Interviewer: Which surface of the target does the binder cover?

Designer: A patch of helices, a short strand and an extended loop on a GvpL/GvpF family gas vesicle protein from Streptomyces. The binder is an antibody Fv. Every structure and every effect on binding here comes from computation, not experiment.

Interviewer: The target sequence is: MTEVITYAYAVARDTDGVLEAELSGLPGVADAPVHLVHTRHCDDEVAAASPVPAQDFQEAALRTHLEDLDWLESVARAHHRVIEALAARTTVLPLRLATVVAA

The starting antibody is: VH: EVQLQESGPGLAKPSQTLSLTCSVTGSSITEDYWNWIRKFPGNKLEYMGYIDYGGYTFYNPSLKSQISITRDTSKNHYYLQLNSVTTEDTATYYCARDSDFVAGFDVWGTGTTVTVSS VL: DIVLTQSPASLPVSLGQRATISCRASKSLSVTVLVRLHWYQQKPGQPPKPLIYLTDLLESGVPARFSGSGSGTDFTLNIHPVEEEDAATYYCQHHEFVPTTFGGGTKLEIK

Here is the predicted structure of the unmutated complex.
């Protein structure tokens, strides 16, 4: 059983409620699925996020990984892939690489 | 070594459009994020916006009706356009690079001062 | 917008002593596991120079006498021992919320 932590990609607008279906099958960071979470600001504002392994994305692990260029490139590619998929469909506010929500 | 250099008119009149150029050497503007920041008299810094490696832009909401950021990849230049300026837009304008690796603004231009006065 | 309040605005310090610069955020910045609070050094006639990123990581080429710390709303830059070349204005900056904002600056002066 693997503990997970939330990796956040972007805030986006999902006026029609179809955005998550359009992202179906898109692999995120760590090959994790991409989900939408409604924010507390308004009904059509969503955050795009993935559940990623806590062992690789908690603070101590991230600080170590920041020195590993191959790991960073793989995370960056997945992160940008999700941003591009969202931006093709809606207004997107991208978050920075390695935005992991504190427990 | 990456270097950024701003250029612009130095003086503008109220209601005019301000146009600045950032010339980039040592790196391609088709990588990373390319930003504009300004410093007001009194030393306050304000983030203005970016154009990214793919040509997509982000603008500070406080400036969204005035600001446009564009680029010319063949010259490796990116540009700031600020419409309908007032004396409150008098500042030193910096261009700056931001990488996708969470390190903030790692390379800055030398800055260009623009005075807006009648 | 998040307001970053730096204190003191002016900090006179003797060579060899410790300088402590405070940056207080109007809202907690500890919403992610890597808190994006950065520090810059700016000398007259020069652009800001990156100093510390992610609260406590030194930029390449920055001497070990600089250190950063903090969490939540309270962040600190320390310089010990202070050297002549450290006379400058120091700015904090956050990138946890949109838009990114800067502190008002702290001018370090050697007395």
């Amino acid at each position: 059983m693997t503990e997970v932590i939330t990796y956040a990609y972007a805030v986006a607008r999902d006026t029609d409620g179809v955005l998550e279906a359009e992202l179906s099958g898109l692999p995120g960071v760590a090959d994790a699925p991409v989900h939408l979470v409604h924010t507390r600001h308004c009904d059509d504002e969503v955050a795009a996020a993935s559940p990623v392994p806590a062992q690789d994305f908690q603070e101590a692990a991230l600080r170590t990984h920041l020195e590993d260029l191959d790991w960073l490139e793989s995370v960056a590619r997945a992160h940008h892939r999700v941003i591009e998929a969202l931006a093709a469909r809606t207004t997107v506010l991208p978050l920075r690489l390695a935005t992991v929500v504190a427990a | 070594e990456v270097q950024l250099q701003e250029s612009g008119p130095g003086l503008a009149k109220p209601s005019q459009t301000l146009s600045l150029t950032c010339s980039v050497t040592g790196s391609s503007i088709t990588e990373d994020y390319w930003n504009w920041i300004r410093k007001f008299p009194g030393n306050k810094l304000e983030y203005m916006g970016y154009i990214d490696y793919g040509g997509y832009t982000f603008y500070n909401p406080s400036l969204k009706s005035q600001i446009s950021i564009t680029r010319d990849t063949s010259k490796n230049h990116y540009y700031l356009q600020l419409n309908s300026v007032t004396t409150e837009d008098t500042a030193t304008y910096y261009c700056a690079r931001d990488s996708d690796f969470v390190a903030g603004f790692d390379v800055w231009g030398t800055g260009t001062t623009v005075t807006v006065s009648s | 917008d998040i307001v970053l309040t730096q204190s003191p605005a002016s900090l006179p310090v003797s060579l060899g002593q410790r300088a402590t610069i405070s940056c207080r955020a109007s809202k907690s910045l500890s919403v992610t596991v890597l808190v994006r609070l950065h520090w810059y050094q700016q000398k007259p006639g020069q652009p800001p120079k990156p100093l510390i990123y992610l609260t406590d990581l030194l930029e390449s080429g920055v001497p070990a006498r600089f250190s950063g710390s903090g969490s939540g709303t309270d962040f600190t830059l320390n310089i010990h021992p202070v050297e002549e070349e450290d006379a400058a204005t120091y700015y904090c900056q956050h990138h946890e919320f949109v838009p990114t904002t800067f502190g008002g600056g702290t001018k370090l002066e050697i007395k």

Numbering is sequential along each chain, and the reference is the best design so far. What happens with heavy valine 102 to isoleucine and light valine 33 to leucine?

Designer: Heavy Val102 grazes target Leu66 and Leu97. Light Val33 rests against target Glu59, Val100 and Ala102, pairing backbones with Val100. The variant comes out far behind in the prediction, with no reliable pose. Both mutations add bulk, so crowding may be responsible.

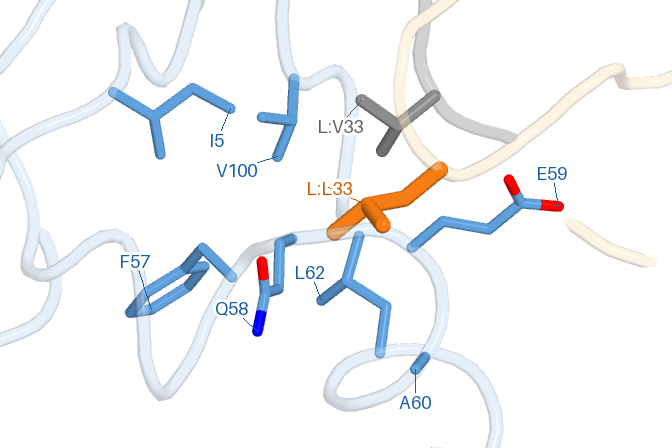
Light valine 33 to leucine near target Glu59, Leu62 and Val100, with the old side chain gray, the new one orange and the target blue. The close-ups each come from a single predicted structure, whose polar contacts are dashed; some don't hold up in repeat predictions, and the text doesn't count them.

Interviewer: And light threonine 32 to asparagine with light arginine 36 to phenylalanine?

Designer: Light Thr32 touches target Val100. Light Arg36 lies against target Arg96 and hydrogen-bonds to Thr99 and the backbone of Leu97 and Ala98. By the model, binding is far less likely. No convincing complex forms, perhaps because phenylalanine cannot donate those bonds.

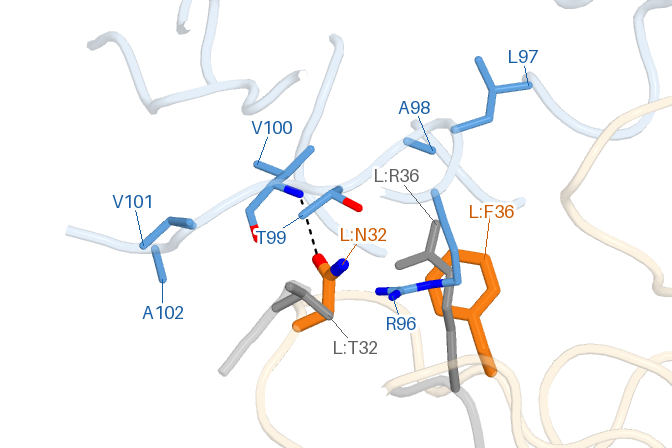
Light threonine 32 to asparagine and arginine 36 to phenylalanine, beside target Arg96 through Ala102.

Interviewer: What about heavy phenylalanine 58 to tyrosine and light aspartate 56 to asparagine?

Designer: Heavy Phe58 contacts target Leu93, and light Asp56 forms a salt bridge with target Arg63. The prediction puts this far behind, its placement uncertain. Either the lost charge or the added hydroxyl could matter.

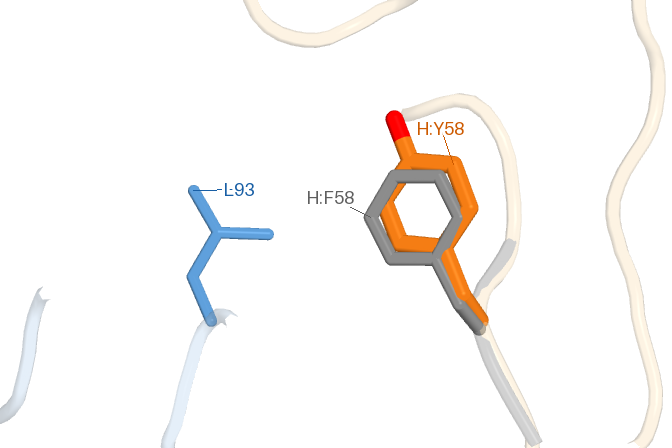
Heavy phenylalanine 58 to tyrosine, beside target Leu93.

Interviewer: And heavy phenylalanine 58 to glycine with light glutamate 96 to glutamine?

Designer: The ring meets target Leu93, while light Glu96 has no stable contact. This comes out ahead in the prediction and becomes the reference. Neither new residue holds the target. Heavy Val102 settles against target Leu66, and heavy Asp100 loses its hydrogen bond to target His80, which leaves the gain unexplained.

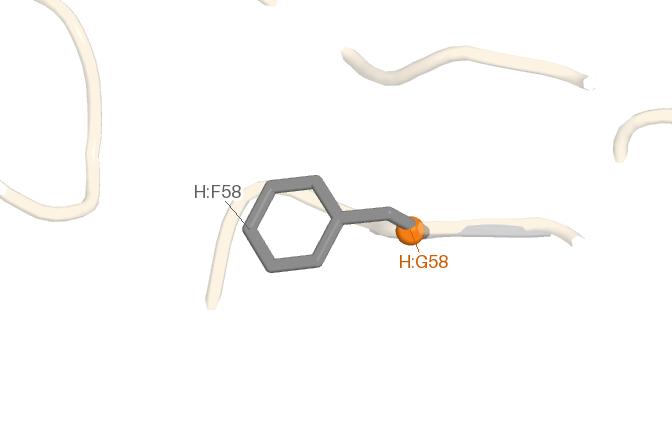
The site of heavy phenylalanine 58 to glycine.

Interviewer: How do light threonine 32 to histidine and light arginine 36 to lysine fare?

Designer: The threonine touches target Val100, and the arginine bonds to the backbone of target Leu97 and Ala98. The variant is much less likely to bind, by the model, and has no dependable pose. Lysine keeps the charge, so arginine's reach and forked tip may matter, though the histidine could also be responsible.

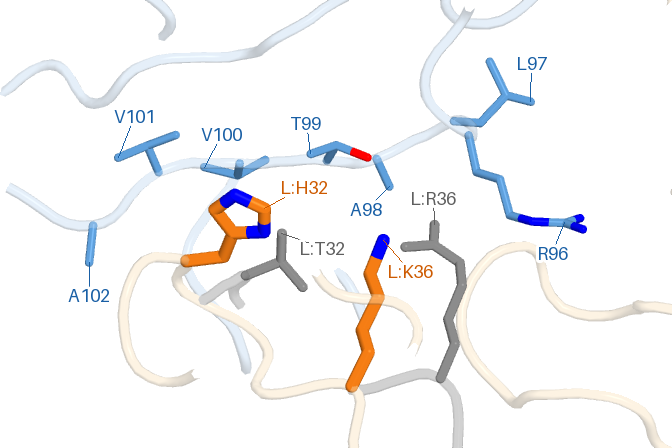
Light threonine 32 to histidine and arginine 36 to lysine, along target Arg96 through Ala102.

Interviewer: And light valine 33 to isoleucine with light arginine 36 to glutamate?

Designer: The valine sits among target Gln58, Glu59, Leu62 and Val100, and the arginine holds the same backbone. This falls far behind in the prediction, without a settled pose. Glutamate would probably repel the carbonyl oxygens that suit arginine, although its effect isn't isolated.

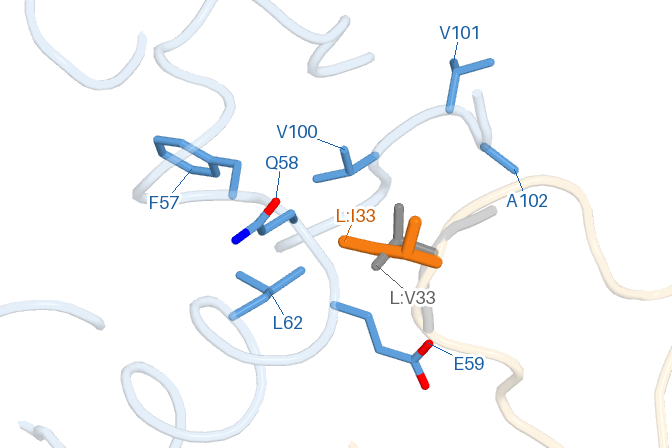
Light valine 33 to isoleucine, near target Gln58, Glu59, Leu62 and Val100.

Interviewer: What of heavy tyrosine 53 to alanine and heavy glycine 104 to leucine?

Designer: Heavy Tyr53 leans on target His80 and hydrogen-bonds to it; heavy Gly104 has no lasting contact. The model makes this far more likely to bind, so it is the new reference. Neither replacement engages the target, but heavy Ser99 and Asp100 gain hydrogen bonds to target Arg96 and Leu97 respectively, while light His95 loses its bond to Arg96. The leucine may reshape the third heavy loop.

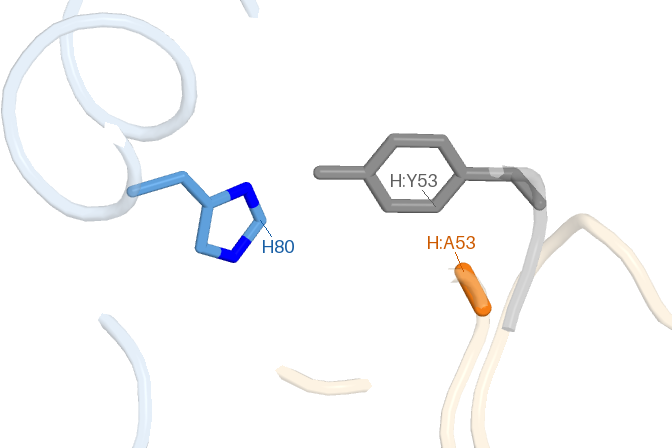
Heavy tyrosine 53 to alanine, beside target His80.

Interviewer: And heavy alanine 103 to proline with light leucine 57 to methionine?

Designer: The alanine brushes target Arg96, and the leucine target Arg63 and Leu66. The pair comes out behind in the prediction. Proline now presses on Arg96 and methionine on Arg63, but heavy Phe101 loses target Leu62 and light Val33 loses target Ala102. Local gains may cost packing elsewhere.

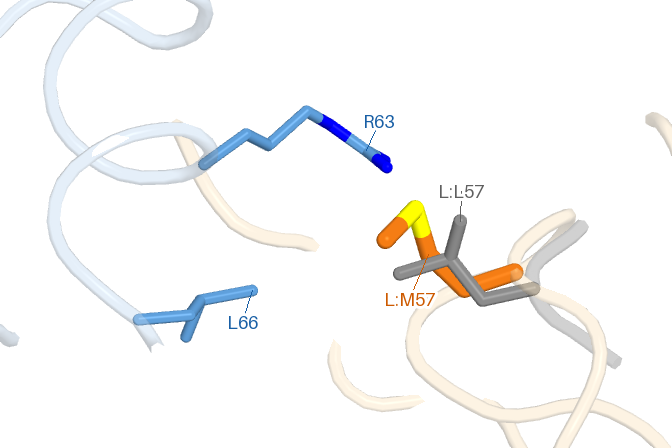
Light leucine 57 to methionine, near target Arg63 and Leu66.

Interviewer: What follows from heavy aspartate 98 to glutamine and light threonine 32 to isoleucine?

Designer: Heavy Asp98 makes a salt bridge with target Arg96, and light Thr32 skims target Thr99 through Ala102. Modelled binding becomes far less likely, with no trustworthy pose. Losing the charge pair is a plausible cause, but the isoleucine cannot be cleared.

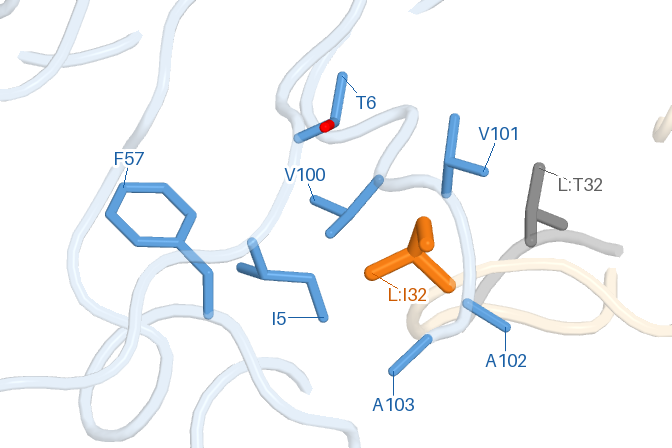
Light threonine 32 to isoleucine, near target Val100, Val101 and Ala102.

Interviewer: And heavy alanine 53 to tyrosine with light proline 99 to leucine?

Designer: Neither old residue keeps a target contact. This trial comes out ahead in the prediction, and both mutations enter the reference. The tyrosine regains its packing and hydrogen bond with target His80, and light Arg36 gains a bond to the backbone of target Ala98. Both may help; light Leu99 makes no stable contact, so any contribution is presumably indirect.

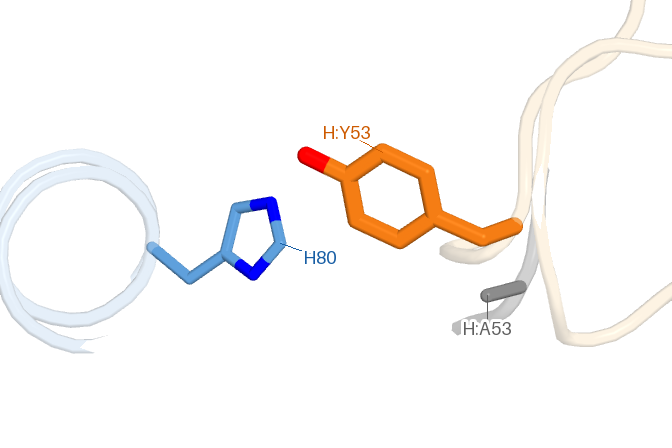
Heavy alanine 53 to tyrosine, beside target His80.

Interviewer: How about heavy aspartate 100 to glutamine and light threonine 32 to glycine?

Designer: Heavy Asp100 nestles against target Leu97 and bonds to its backbone, while light Thr32 only skims the target loop. Binding is less likely, by the model. The glutamine merely grazes target Leu66, the glycine remains peripheral, and hydrogen bonds rearrange around target Arg96. The shorter aspartate probably fits better.

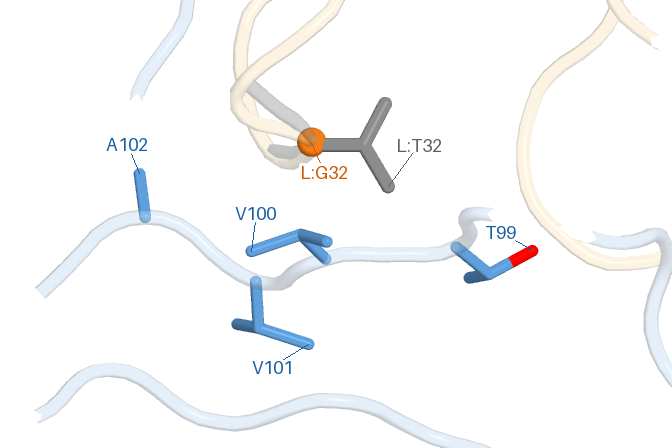
Light threonine 32 to glycine, along target Thr99 through Ala102.

Interviewer: And heavy tyrosine 33 to isoleucine with heavy valine 102 to tyrosine?

Designer: Heavy Tyr33 lies against target Arg96, and heavy Val102 brushes target Leu66. The prediction is about level, so the reference stays. Isoleucine keeps the Arg96 contact, suggesting a ring is dispensable there, and the new tyrosine's closer contact with Leu66 brings no evident gain.

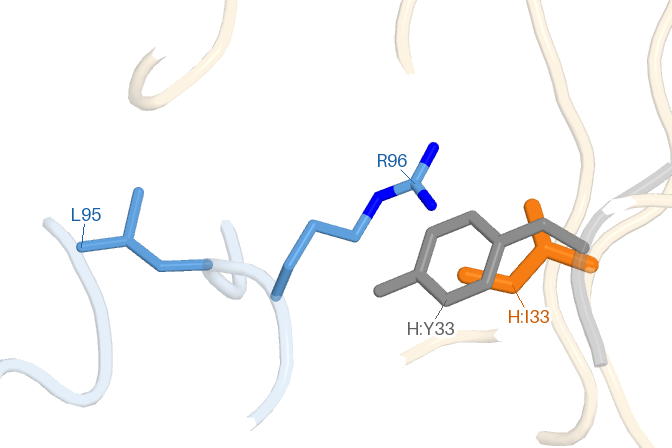
Heavy tyrosine 33 to isoleucine, near target Leu95 and Arg96.

Interviewer: What about light serine 30 to glycine and light phenylalanine 97 to serine?

Designer: Light Ser30 just reaches target Ala102, while light Phe97 covers target Leu95 and Thr99. This lands far behind in the prediction. The glycine still grazes Ala102, but the new serine hardly reaches Leu95, and heavy Tyr53 loses its bond to target His80. Lost hydrophobic cover is the likely cost.

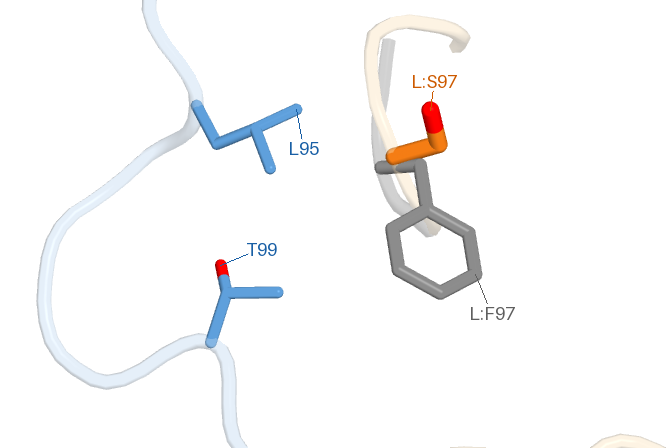
Light phenylalanine 97 to serine, beside target Leu95 and Thr99.

Interviewer: And heavy tyrosine 33 to arginine with heavy aspartate 100 to arginine?

Designer: They contact target Arg96 and Leu97 respectively. The model finds the variant less likely to bind. Heavy Arg33 puts its positive charge against target Arg96, and heavy Arg100 makes only glancing contacts. Repulsion and the lost backbone bond could both contribute.

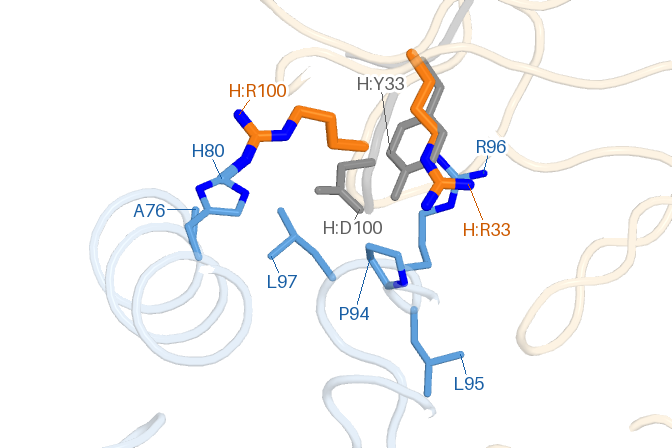
Heavy tyrosine 33 to arginine and aspartate 100 to arginine, near target His80, Arg96 and Leu97.

Interviewer: What if heavy tyrosine 33 to isoleucine accompanies heavy aspartate 52 to alanine?

Designer: The tyrosine meets target Arg96, and the aspartate lightly touches target Pro94. Predicted binding is essentially unchanged, and the reference stands. Isoleucine again keeps its contact, while alanine gives up one that seems to matter little.

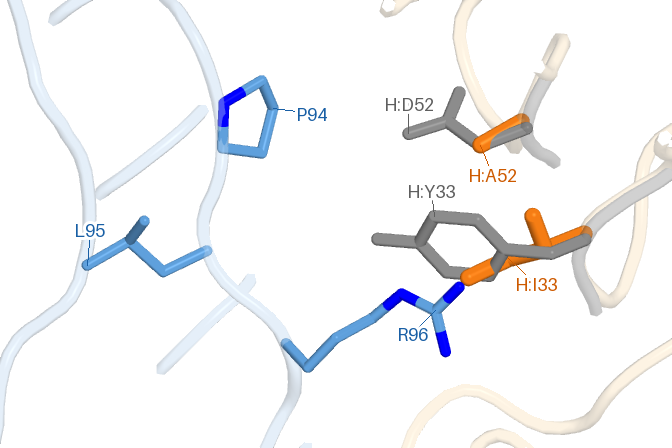
Heavy tyrosine 33 to isoleucine and aspartate 52 to alanine, near target Pro94, Leu95 and Arg96.

Interviewer: And heavy glutamate 31 to serine with heavy serine 99 to asparagine?

Designer: Heavy Glu31 has no regular partner, and heavy Ser99 bonds through its backbone to target Arg96. The prediction is roughly a tie, so neither mutation is kept. Asparagine preserves the bond, presumably because it needs no particular side chain.

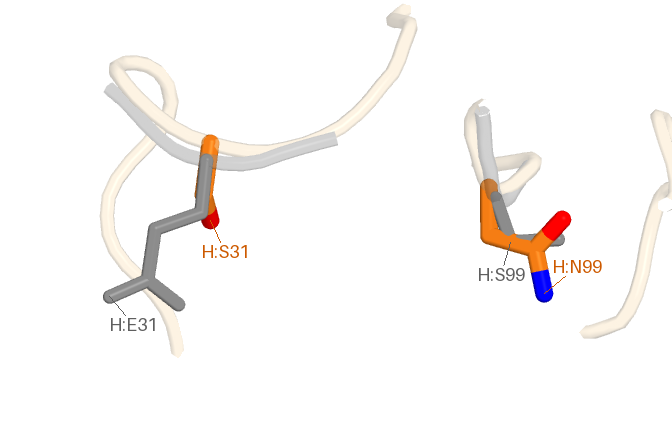
The sites of heavy glutamate 31 to serine and serine 99 to asparagine.

Interviewer: How do light aspartate 56 to glycine and light phenylalanine 97 to arginine do?

Designer: The aspartate pairs with target Arg63, and the ring covers target Leu95 and Thr99. The variant comes out behind in the prediction. The new arginine keeps Leu95 and forms a salt bridge with target Glu45, apparently too little to offset the lost Arg63 bridge and Thr99 contact.

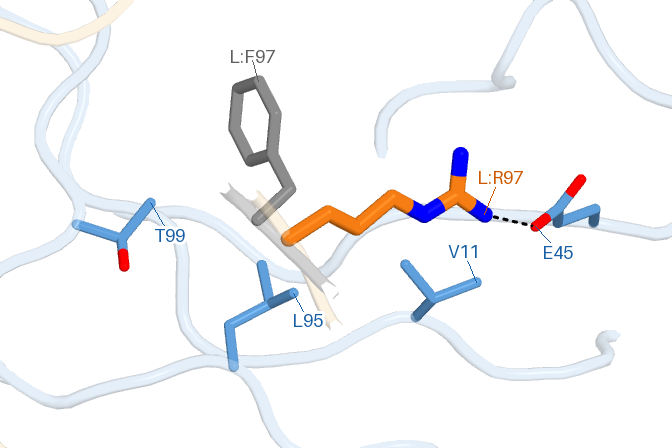
Light phenylalanine 97 to arginine, near target Glu45, Leu95 and Thr99.

Interviewer: And light leucine 54 to asparagine with light aspartate 56 to glutamate?

Designer: Light Leu54 rests on target Leu66 and bonds through its backbone to target Arg63, the partner of light Asp56. By the model, this is far less likely to bind. Both links to Arg63 survive, but the Leu66 contact goes, and light Val33 loses target Ala102. That points to lost nonpolar packing, though the longer glutamate may also interfere.

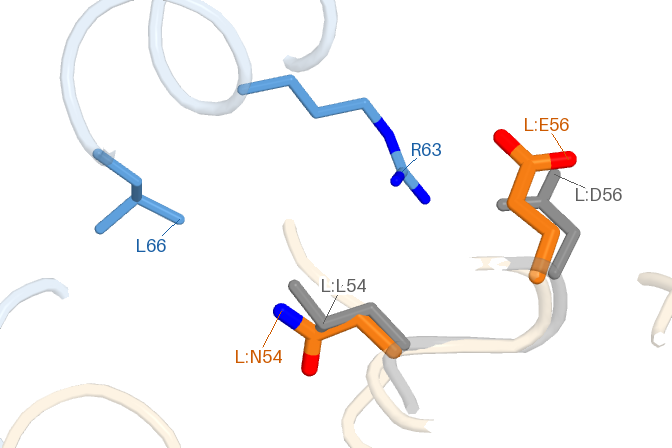
Light leucine 54 to asparagine and aspartate 56 to glutamate, beside target Arg63 and Leu66.

Interviewer: Which design is best overall?

Designer: The reference from the tenth trial, far ahead of the start in the prediction and with a confidently modelled interface. It carries heavy phenylalanine 58 to glycine, heavy glycine 104 to leucine, light glutamate 96 to glutamine and light proline 99 to leucine. Its sequence is: VH: EVQLQESGPGLAKPSQTLSLTCSVTGSSITEDYWNWIRKFPGNKLEYMGYIDYGGYTGYNPSLKSQISITRDTSKNHYYLQLNSVTTEDTATYYCARDSDFVALFDVWGTGTTVTVSS VL: DIVLTQSPASLPVSLGQRATISCRASKSLSVTVLVRLHWYQQKPGQPPKPLIYLTDLLESGVPARFSGSGSGTDFTLNIHPVEEEDAATYYCQHHQFVLTTFGGGTKLEIK

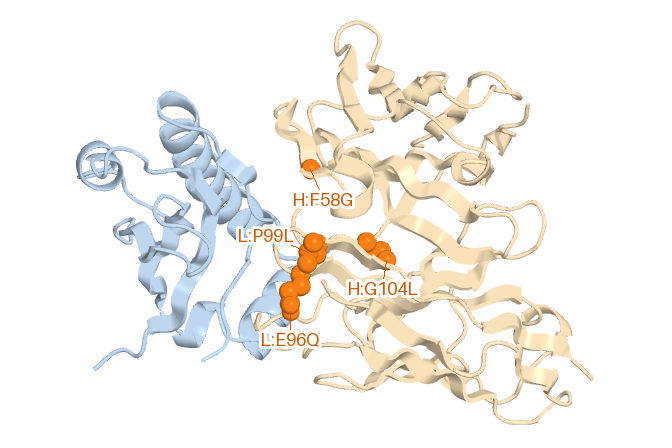
The whole final complex, with the target pale blue, the binder pale orange and side chains that differ from the start as orange spheres.

Interviewer: What does this target want from a binder?

Designer: The predictions favor a polar grip on its loop: an acid at heavy 98 for target Arg96, with aspartate at heavy 100 and arginine at light 36 for the neighboring backbone. Around that, they favor valine at light 33 against target Val100, leucine at light 54 against target Leu66, and phenylalanine at light 97 over target Leu95. Heavy Phe101, never varied, adds hydrophobic contact. Light Asp56 suits target Arg63, heavy Tyr53 suits target His80, and heavy 33 accepts tyrosine or isoleucine.

They disfavor arginine at heavy 33 and 100 together, removing the salt bridges, and making the hydrophobic contacts polar. Mutations came in pairs, so each assignment is an inference. None of the retained mutations contacts the target steadily, so the predictions favor preserving the contact residues and varying those that support them.